Q: The target is a DUF4242 domain-containing protein from an Actinomycetes bacterium.

Target sequence: MPKFLIDRNFSKITEDELGEFAKNSKRMAIERFHDVVWHHSHVVIDPDGVVHTFCIYSAPDEARLRAHAAAFGGHQIDSIAIIAGDVDPDEIAV

Starting antibody Fv, numbered sequentially along each chain: VH: EVQLVESGGGLVQPGGSLRLSCAASGFTISDTWMHWVRQAPGKGLEWVASIFAGNDDKYYADSVKGRFTISADTSKNTAYLQMNSLRAEDTAVYYCARGWGASEMDYWGQGTLVTVSS VL: DIQMTQSPSSLSASVGDRVTITCRASQSIINALAWYQQKPGKAPKLLIYSTLYLHSGVPSRFSGSRSGTDFTLTISSLQPEDFATYYCQQTYDDPGTFGQGTKVEIK

Computed backbone of the complex, before any changes:
């Protein structure tokens, strides 16, 4: 199953509100989007205080991931990209 | 150039049936949520049903569950609402709408009037 | 279901007035709120999504804000084309429920 990186923009929200969003996102995947698997998210705050999450998901395709992300609001999807692979520094010889 | 065109509304007796169609152009419905929202004369908006057209995920308001069926034919780029066991309180203009973000409905059709009357 | 309580049910205003419309959610919906404008005999039109983002082509005199579960649509300087009914919608969870509407009329 392909892996995707999704950039979600929440504008300015509190840590508690981000926690509530994360709960709703997880519930949605369990209840309605069994083919969308959440692996990990990074919380990033830009210099203006805007909260982003960069989330790693597995899904059959981008349209199915967008359907999961679109099933509830409170954010803007800035981008979705397929993860083509990883580069691990420990595997790079010098 | 996104357009949604509803059809199939009309006058029907209580207990009767109607099938509404929503023909989409300017986008592919298989990648979107499609919604039906109704508005009784002089009243507010009421969500009726939603489908993710690409995989047949469907959701209904409690007031129509068991009586209405939402569906999509992606080969015709068209969504449908089959309305059975119609009641007087189902009288409304029925809009179809596209959802791109979370449930927000960025494009709407013109609506089709359904009148349920003896 | 998440209930949206919209107020006022109607208001009268003059061209150039600052108008505010309030929508309260029955529970936390974070920023998951949309605003729609509807003119008589027409379909609704999306104005604002996720509390504060203007939909394409919407004039900058429209803005949205939130304090807790209270959401506000503001029209900074009312124009003749803004006389309409406005609806909020929670977009947090299914079913995406609407407020009852606020009619903005000419004074």
């Amino acid at each position: 199953m392909p892996k995707f990186l999704i950039d979600r923009n929440f504008s300015k929200i509190t840590e508690d509100e981000l926690g509530e969003f994360a709960k709703n996102s997880k519930r949605m995947a369990i209840e309605r989007f069994h083919d969308v698997v959440w692996h990990h998210s990074h919380v990033v705050i830009d210099p203006d205080g805007v909260v982003h999450t960069f989330c790693i998901y597995s899904a059959p395709d981008e349209a199915r991931l967008r359907a999961h992300a679109a099933a509830f609001g409170g954010h803007q999807i800035d981008s979705i990209a397929i993860i083509a692979g990883d580069v691990d520094p420990d595997e790079i010889a010098v | 150039e996104v357009q949604l065109v509803e059809s199939g509304g009309g006058l029907v007796q209580p207990g009767g049936s109607l099938r509404l169609s929503c023909a989409a152009s300017g986008f592919t419905i298989s990648d979107t949520w499609m919604h039906w929202v109704r508005q009784a004369p002089g009243k507010g908006l009421e969500w009726v049903a939603s489908i993710f057209a690409g995989n047949d995920d469907k959701y209904y308001a409690d007031s129509v569950k068991g009586r209405f069926t939402i569906s999509a034919d992606t080969s015709k780029n068209t969504a449908y609402l089959q309305m059975n066991s119609l009641r007087a309180e189902d009288t409304a203009v029925y809009y179809c709408a596209r959802g791109w973000g979370a449930s927000e409905m960025d494009y709407w059709g013109q609506g089709t009037l359904v009148t349920v009357s003896s | 279901d998440i209930q949206m309580t919209q107020s006022p049910s109607s208001l009268s205003a003059s061209v150039g007035d600052r108008v505010t419309i309030t929508c309260r959610a029955s529970q936390s919906i974070i920023n998951a709120l949309a605003w729609y404008q509807q003119k008589p005999g027409k379909a609704p039109k999306l104005l604002i999504y996720s509390t504060l983002y203007l939909h394409s082509g919407v004039p900058s005199r429209f803005s949205g804000s939130r304090s807790g579960t209270d959401f506000t649509l503001t029209i900074s300087s009312l124009q003749p084309e803004d006389f309409a009914t406005y609806y909020c919608q929670q977009t947090y969870d299914d079913p995406g429920t609407f407020g009852q509407g606020t009619k903005v009329e000419i004074k």

All structures and binding effects discussed here come from computation, and none from measurement.

How does heavy-chain Y59→F + light-chain N31→L fare?

A: These sit in CDR-H2 and CDR-L1. Their original contacts are unknown, since the starting design, our first reference, cannot be placed reliably on the target. The candidate underperforms in silico and is dropped. Its placement is also uncertain, so contacts offer no explanation.

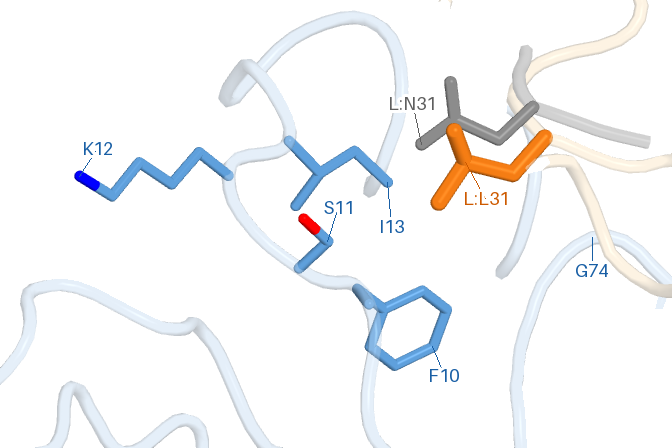
Light-chain N31→L near target F10, S11 and K12, with the old side chain gray, the new one orange and target residues blue. The close-ups each come from a single predicted structure, whose polar contacts are dashed; the text counts only contacts that most of the models share.

Q: What about heavy-chain W33→V + light-chain Y53→S + D94→W?

A: These lie in CDR-H1, CDR-L2 and CDR-L3, again with no known contacts. The candidate is about level by the score, and the reference stays. Removing two aromatic side chains and adding another leaves the binding mode unresolved.

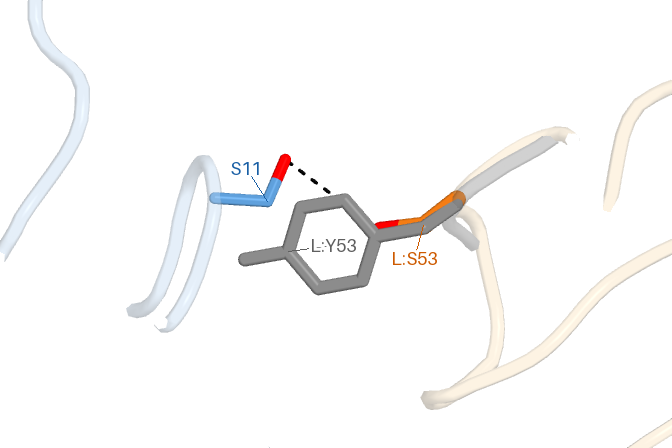
Light-chain Y53→S near target S11.

Q: And heavy-chain F52→G alone?

A: This strips a CDR-H2 residue, whose partners are unknown, of its side chain. It is predicted to destabilize the complex and is not kept. Glycine may loosen the loop, but there is no dependable structure to check that against.

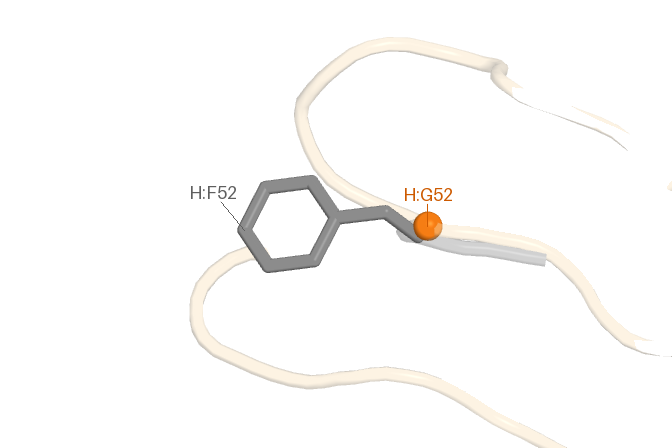
Heavy-chain F52→G, with no target residue close enough to be drawn.

Q: What happens with heavy-chain M105→F + light-chain I30→L + Y53→F?

A: These CDR-H3, CDR-L1 and CDR-L2 residues have no established contacts either. The candidate outperforms in silico and becomes the reference, now with a credible binding mode. Light-chain L30 rests against target helix residues E20 and F21, and light-chain F53 against target N9, H75 and Q76. Heavy-chain F105 has no consistent partner on the target. The two light-chain patches may anchor the antibody, though no substitution can be credited alone.

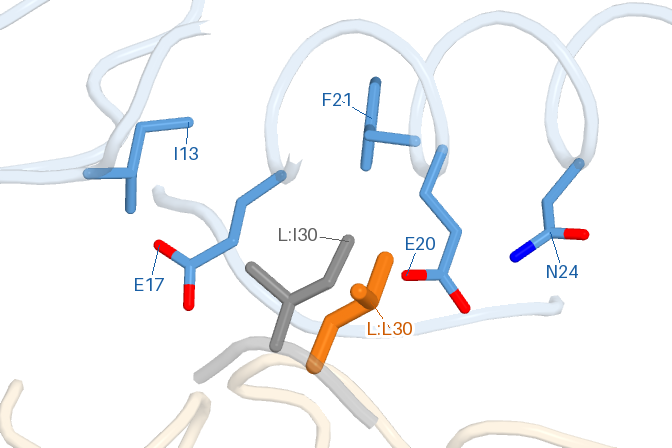
Light-chain I30→L beside target E17, E20 and F21.

Q: How does light-chain L52→P compare?

A: This CDR-L2 leucine leans on S11 in a target strand. Proline is superior by the score and is carried forward. It touches the same residue, so contacts do not explain the gain. Its ring may hold the loop in a suitable shape.

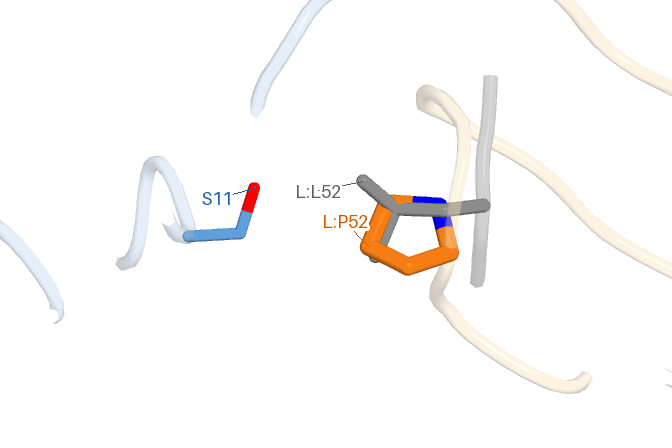
Light-chain L52→P beside target S11.

Q: What of heavy-chain D31→F + light-chain Y49→K + Y92→L?

A: Heavy-chain D31, in CDR-H1, lies against target A63. Light-chain Y49, in the framework, contacts and hydrogen-bonds to target Q76, while light-chain Y92, in CDR-L3, hydrogen-bonds to target E20 and N24. The candidate underperforms badly in silico and is discarded. It has no trustworthy placement. Leucine cannot make tyrosine's side-chain hydrogen bonds, which is one possible cause among three changes.

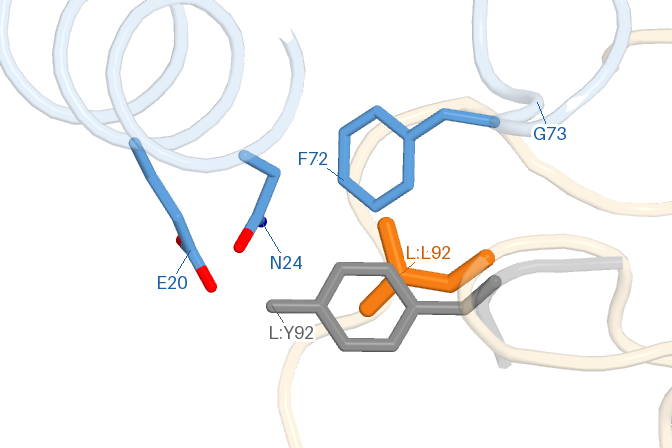
Light-chain Y92→L near target E20, N24 and F72.

Q: And heavy-chain D31→Y by itself?

A: The aspartate again starts against target A63. The substitution is predicted to destabilize the complex greatly, so the reference stands. The tyrosine lies against target R64, and contacts shift elsewhere. Light-chain N31 gains contact with target F21 and a hydrogen bond to the target G74 backbone. However, light-chain A32 and T91 lose target G73, and light-chain Y92 loses its bond to target E20. A bulky ring here probably nudges the whole antibody out of register, as the earlier phenylalanine may also do.

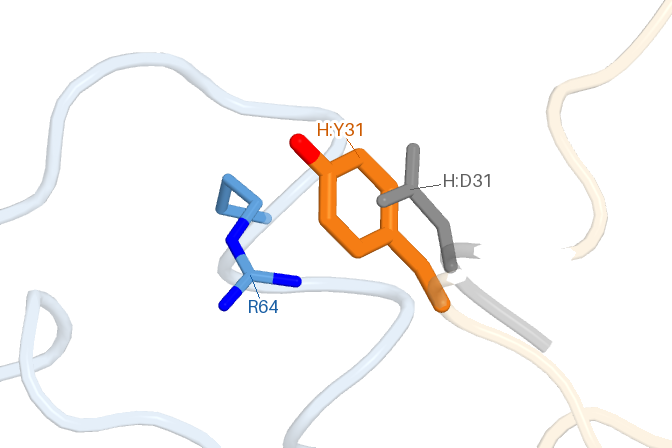
Heavy-chain D31→Y beside target R64.

Q: How about heavy-chain F52→L + light-chain L30→K + Y49→W?

A: Heavy-chain F52 rests on target A67, light-chain L30 sits against target E17 and F21, and light-chain Y49 bonds to target Q76. This candidate is far inferior by the score and is set aside. No reliable binding mode remains. Lysine may suit target F21 poorly despite the nearby glutamates, or tryptophan may crowd target Q76, but the effects cannot be separated.

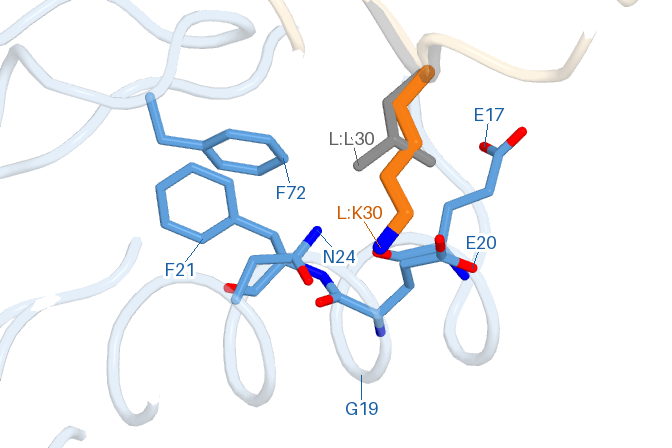
Light-chain L30→K near target E17, E20 and F21.

Q: What does heavy-chain G101→A + E104→D + light-chain Y92→S do?

A: In CDR-H3, heavy-chain G101 grazes target A70 and A71, and heavy-chain E104 grazes target G73. Light-chain Y92 bonds to target E20 and N24. The candidate underperforms in silico and is not adopted. Heavy-chain A101 settles against target A70, heavy-chain D104 makes no lasting contact, and light-chain S92 only brushes target F72. Serine seems too short to reach the helix, and the lost hydrogen bonds may outweigh the added packing.

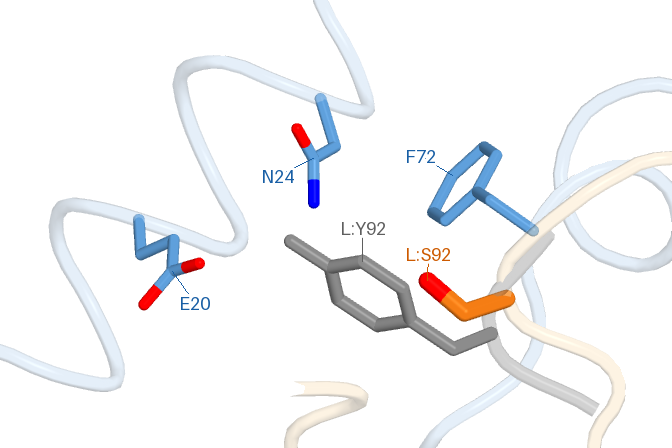
Light-chain Y92→S near target E20, N24 and F72.

Q: What about heavy-chain T32→Y + W33→Y?

A: Both are in CDR-H1. Heavy-chain T32 has no regular contact, and heavy-chain W33 skims target R32, F33 and A67. The pair is predicted to stabilize the complex and joins the reference. Heavy-chain Y32 still has no regular partner, and Y33 beside it only skims target F33 and A67. Elsewhere, heavy-chain S103 gains a hydrogen bond to the target A70 backbone. The benefit may therefore be indirect, through better seating of CDR-H3.

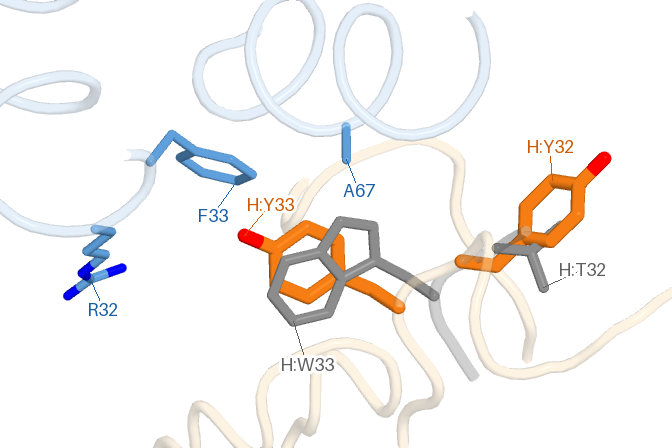
Heavy-chain W33→Y and T32→Y, with target R32, F33 and A67.

Q: And heavy-chain G101→R + light-chain N31→R + D94→K?

A: Heavy-chain G101 lightly touches target A70 and A71. Light-chain N31 hydrogen-bonds to the backbone of target F10 and K12 and lies against target G74. Light-chain D94 forms a salt bridge with target R32. The candidate is much inferior by the score and is dropped. The model cannot place it with confidence. Three added positive charges probably suit this surface poorly, with one replacing the acidic partner of a target arginine.

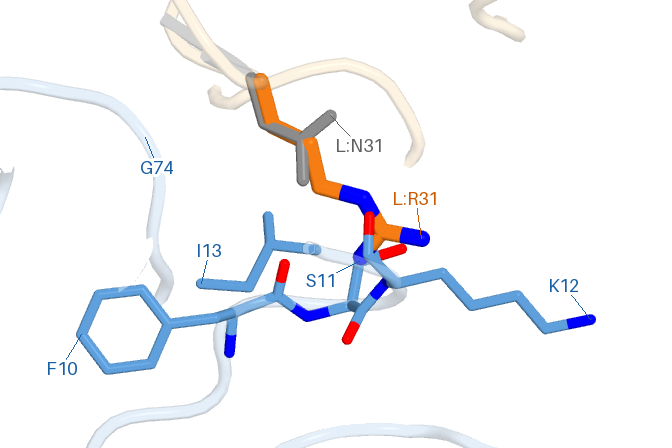
Light-chain N31→R near target F10, K12 and G74.

Q: How does heavy-chain F52→L + W100→D + light-chain Y49→S fare?

A: Heavy-chain F52 contacts target A67, heavy-chain W100 in CDR-H3 contacts target A70, and light-chain Y49 bonds to target Q76. The candidate outperforms in silico and takes over as the reference. Heavy-chain L52 now reaches both target F33 and A67, while heavy-chain D100 and light-chain S49 make no persistent contact. Heavy-chain Y33 moves onto target A70, and heavy-chain N55 gains a hydrogen bond to target R64.

Shedding three large rings may let the heavy chain sit closer. Since heavy-chain F52→L is tolerated here, its earlier poor showing more likely reflects the accompanying light-chain substitutions.

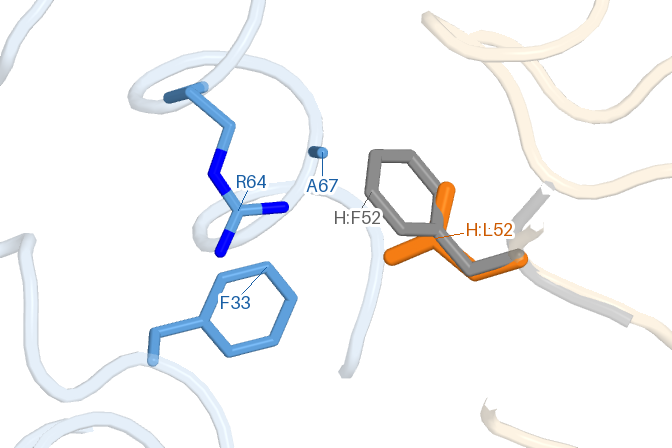
Heavy-chain F52→L with target F33, R64 and A67.

Q: What happens with heavy-chain Y33→M + S103→R + light-chain F53→I?

A: Heavy-chain Y33 covers target A70 and A71, and heavy-chain S103 bonds to the target A70 backbone. Light-chain F53 lies across target N9, S11 and Q76. The combination is predicted to destabilize the complex severely and is not kept. Its binding mode is uncertain. Arginine may not fit where serine approaches the backbone, and two flat packing surfaces disappear too, so the cause stays open.

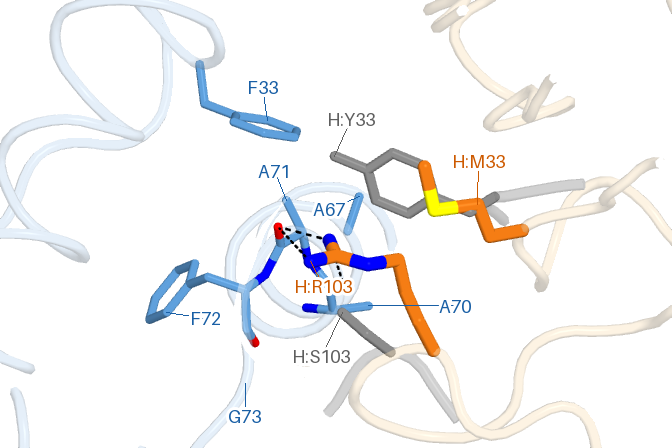
Heavy-chain S103→R and Y33→M near target A70, A71 and F72.

Q: What of heavy-chain Y33→R + L52→H?

A: Together the old residues cover a nonpolar target patch, with the tyrosine on A70 and A71 and the leucine on F33 and A67. The candidate underperforms by a wide margin in silico, leaving the reference unchanged. Heavy-chain R33 comes close to the like-charged target R32, and heavy-chain H52 merely grazes target R64. Light-chain Y92 gains packing on target E20, but heavy-chain D31 loses target A63 and heavy-chain N55 loses its bond to target R64. Repulsion and lost nonpolar packing probably both contribute.

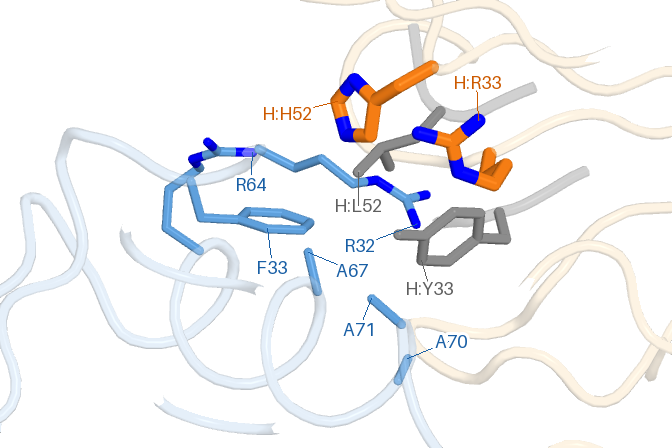
Heavy-chain Y33→R and L52→H with target R32, F33, A67 and A70.

Q: And heavy-chain G101→D alone?

A: The glycine makes only glancing contact with target A70. Aspartate is superior by the score and enters the reference. It lies against target R66 and I77, forms a salt bridge with that arginine, and makes a backbone-to-backbone hydrogen bond with target A70. Charge pairing is the likely reason. Alanine and arginine, each tried here alongside other changes, cannot supply it.

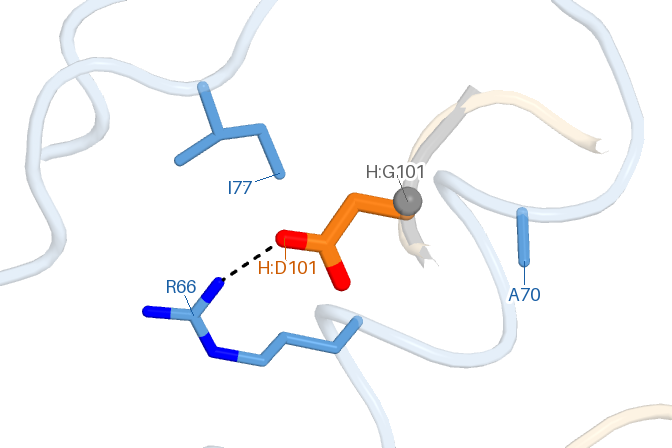
Heavy-chain G101→D with target R66, A70 and I77.

Q: How about heavy-chain A102→W + light-chain S28→E?

A: Heavy-chain A102, in CDR-H3, nestles against target H75, and light-chain S28, in CDR-L1, just reaches target E17. The candidate is predicted to destabilize the complex strongly and is discarded. It cannot be placed reliably. Tryptophan may be too large for the alanine's space, and glutamate may repel target E17, but neither is tested alone.

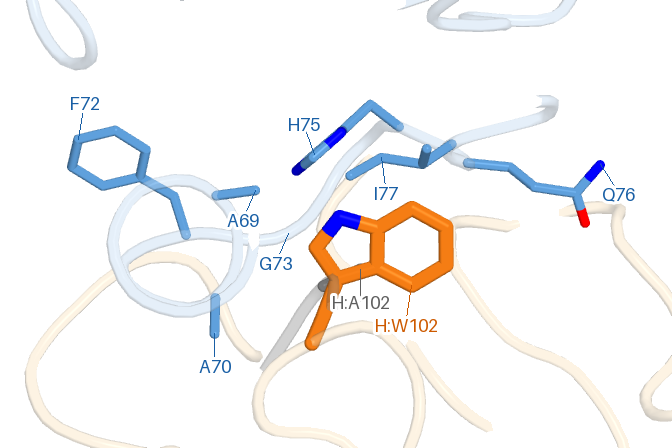
Heavy-chain A102→W near target A70, G73 and H75.

Q: Which design comes out best overall?

A: The reference that gains heavy-chain G101→D is best. It also carries heavy-chain T32→Y + W33→Y + F52→L + W100→D + M105→F and light-chain I30→L + Y49→S + L52→P + Y53→F. It far outperforms the start in silico, and its interface is predicted with confidence.

Final sequence: VH: EVQLVESGGGLVQPGGSLRLSCAASGFTISDYYMHWVRQAPGKGLEWVASILAGNDDKYYADSVKGRFTISADTSKNTAYLQMNSLRAEDTAVYYCARGDDASEFDYWGQGTLVTVSS VL: DIQMTQSPSSLSASVGDRVTITCRASQSILNALAWYQQKPGKAPKLLISSTPFLHSGVPSRFSGSRSGTDFTLTISSLQPEDFATYYCQQTYDDPGTFGQGTKVEIK

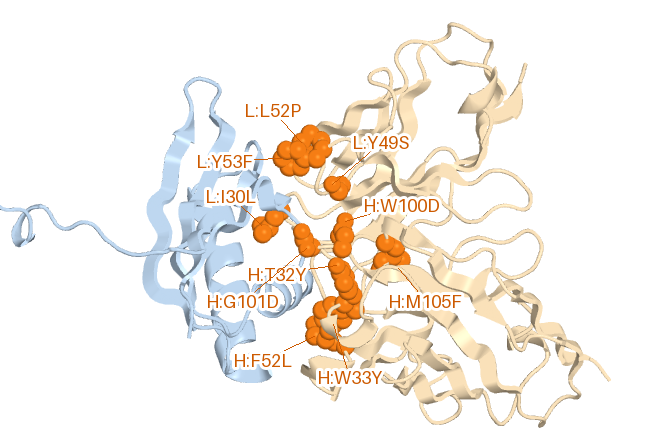
The final complex, with the target pale blue, the binder pale orange and side chains that differ from the start as orange spheres.

Q: What does this target want from a binder?

A: The predictions favor a nonpolar center with acidic and hydrogen-bonding residues around it. Heavy-chain Y33 and L52 cover target F33, A67, A70 and A71. Heavy-chain D101 and D57 pair with target R66 and R32 respectively, and heavy-chain N55 bonds to target R32 and R64. Small residues suit the target loop from F72 to H75, where heavy-chain A102 and S103 and light-chain A32, S50 and T91 approach closely, often bonding to its backbone.

On the light chain, the models favor nonpolar L30 against target F21, rigid P52 by target S11 and aromatic F53 by target N9 and Q76. Light-chain N31 supplies hydrogen bonds to target F10, S11 and K12, and light-chain Y92 supplies them to target E20 and N24. Light-chain R66 pairs with target E17.

The predictions disfavor an aromatic ring at heavy-chain position 31. Less certainly, because these changes come in groups, they also disfavor positive charge facing the target's arginines, bulk at heavy-chain positions 102 and 103, and loss of the tyrosine at light-chain position 92.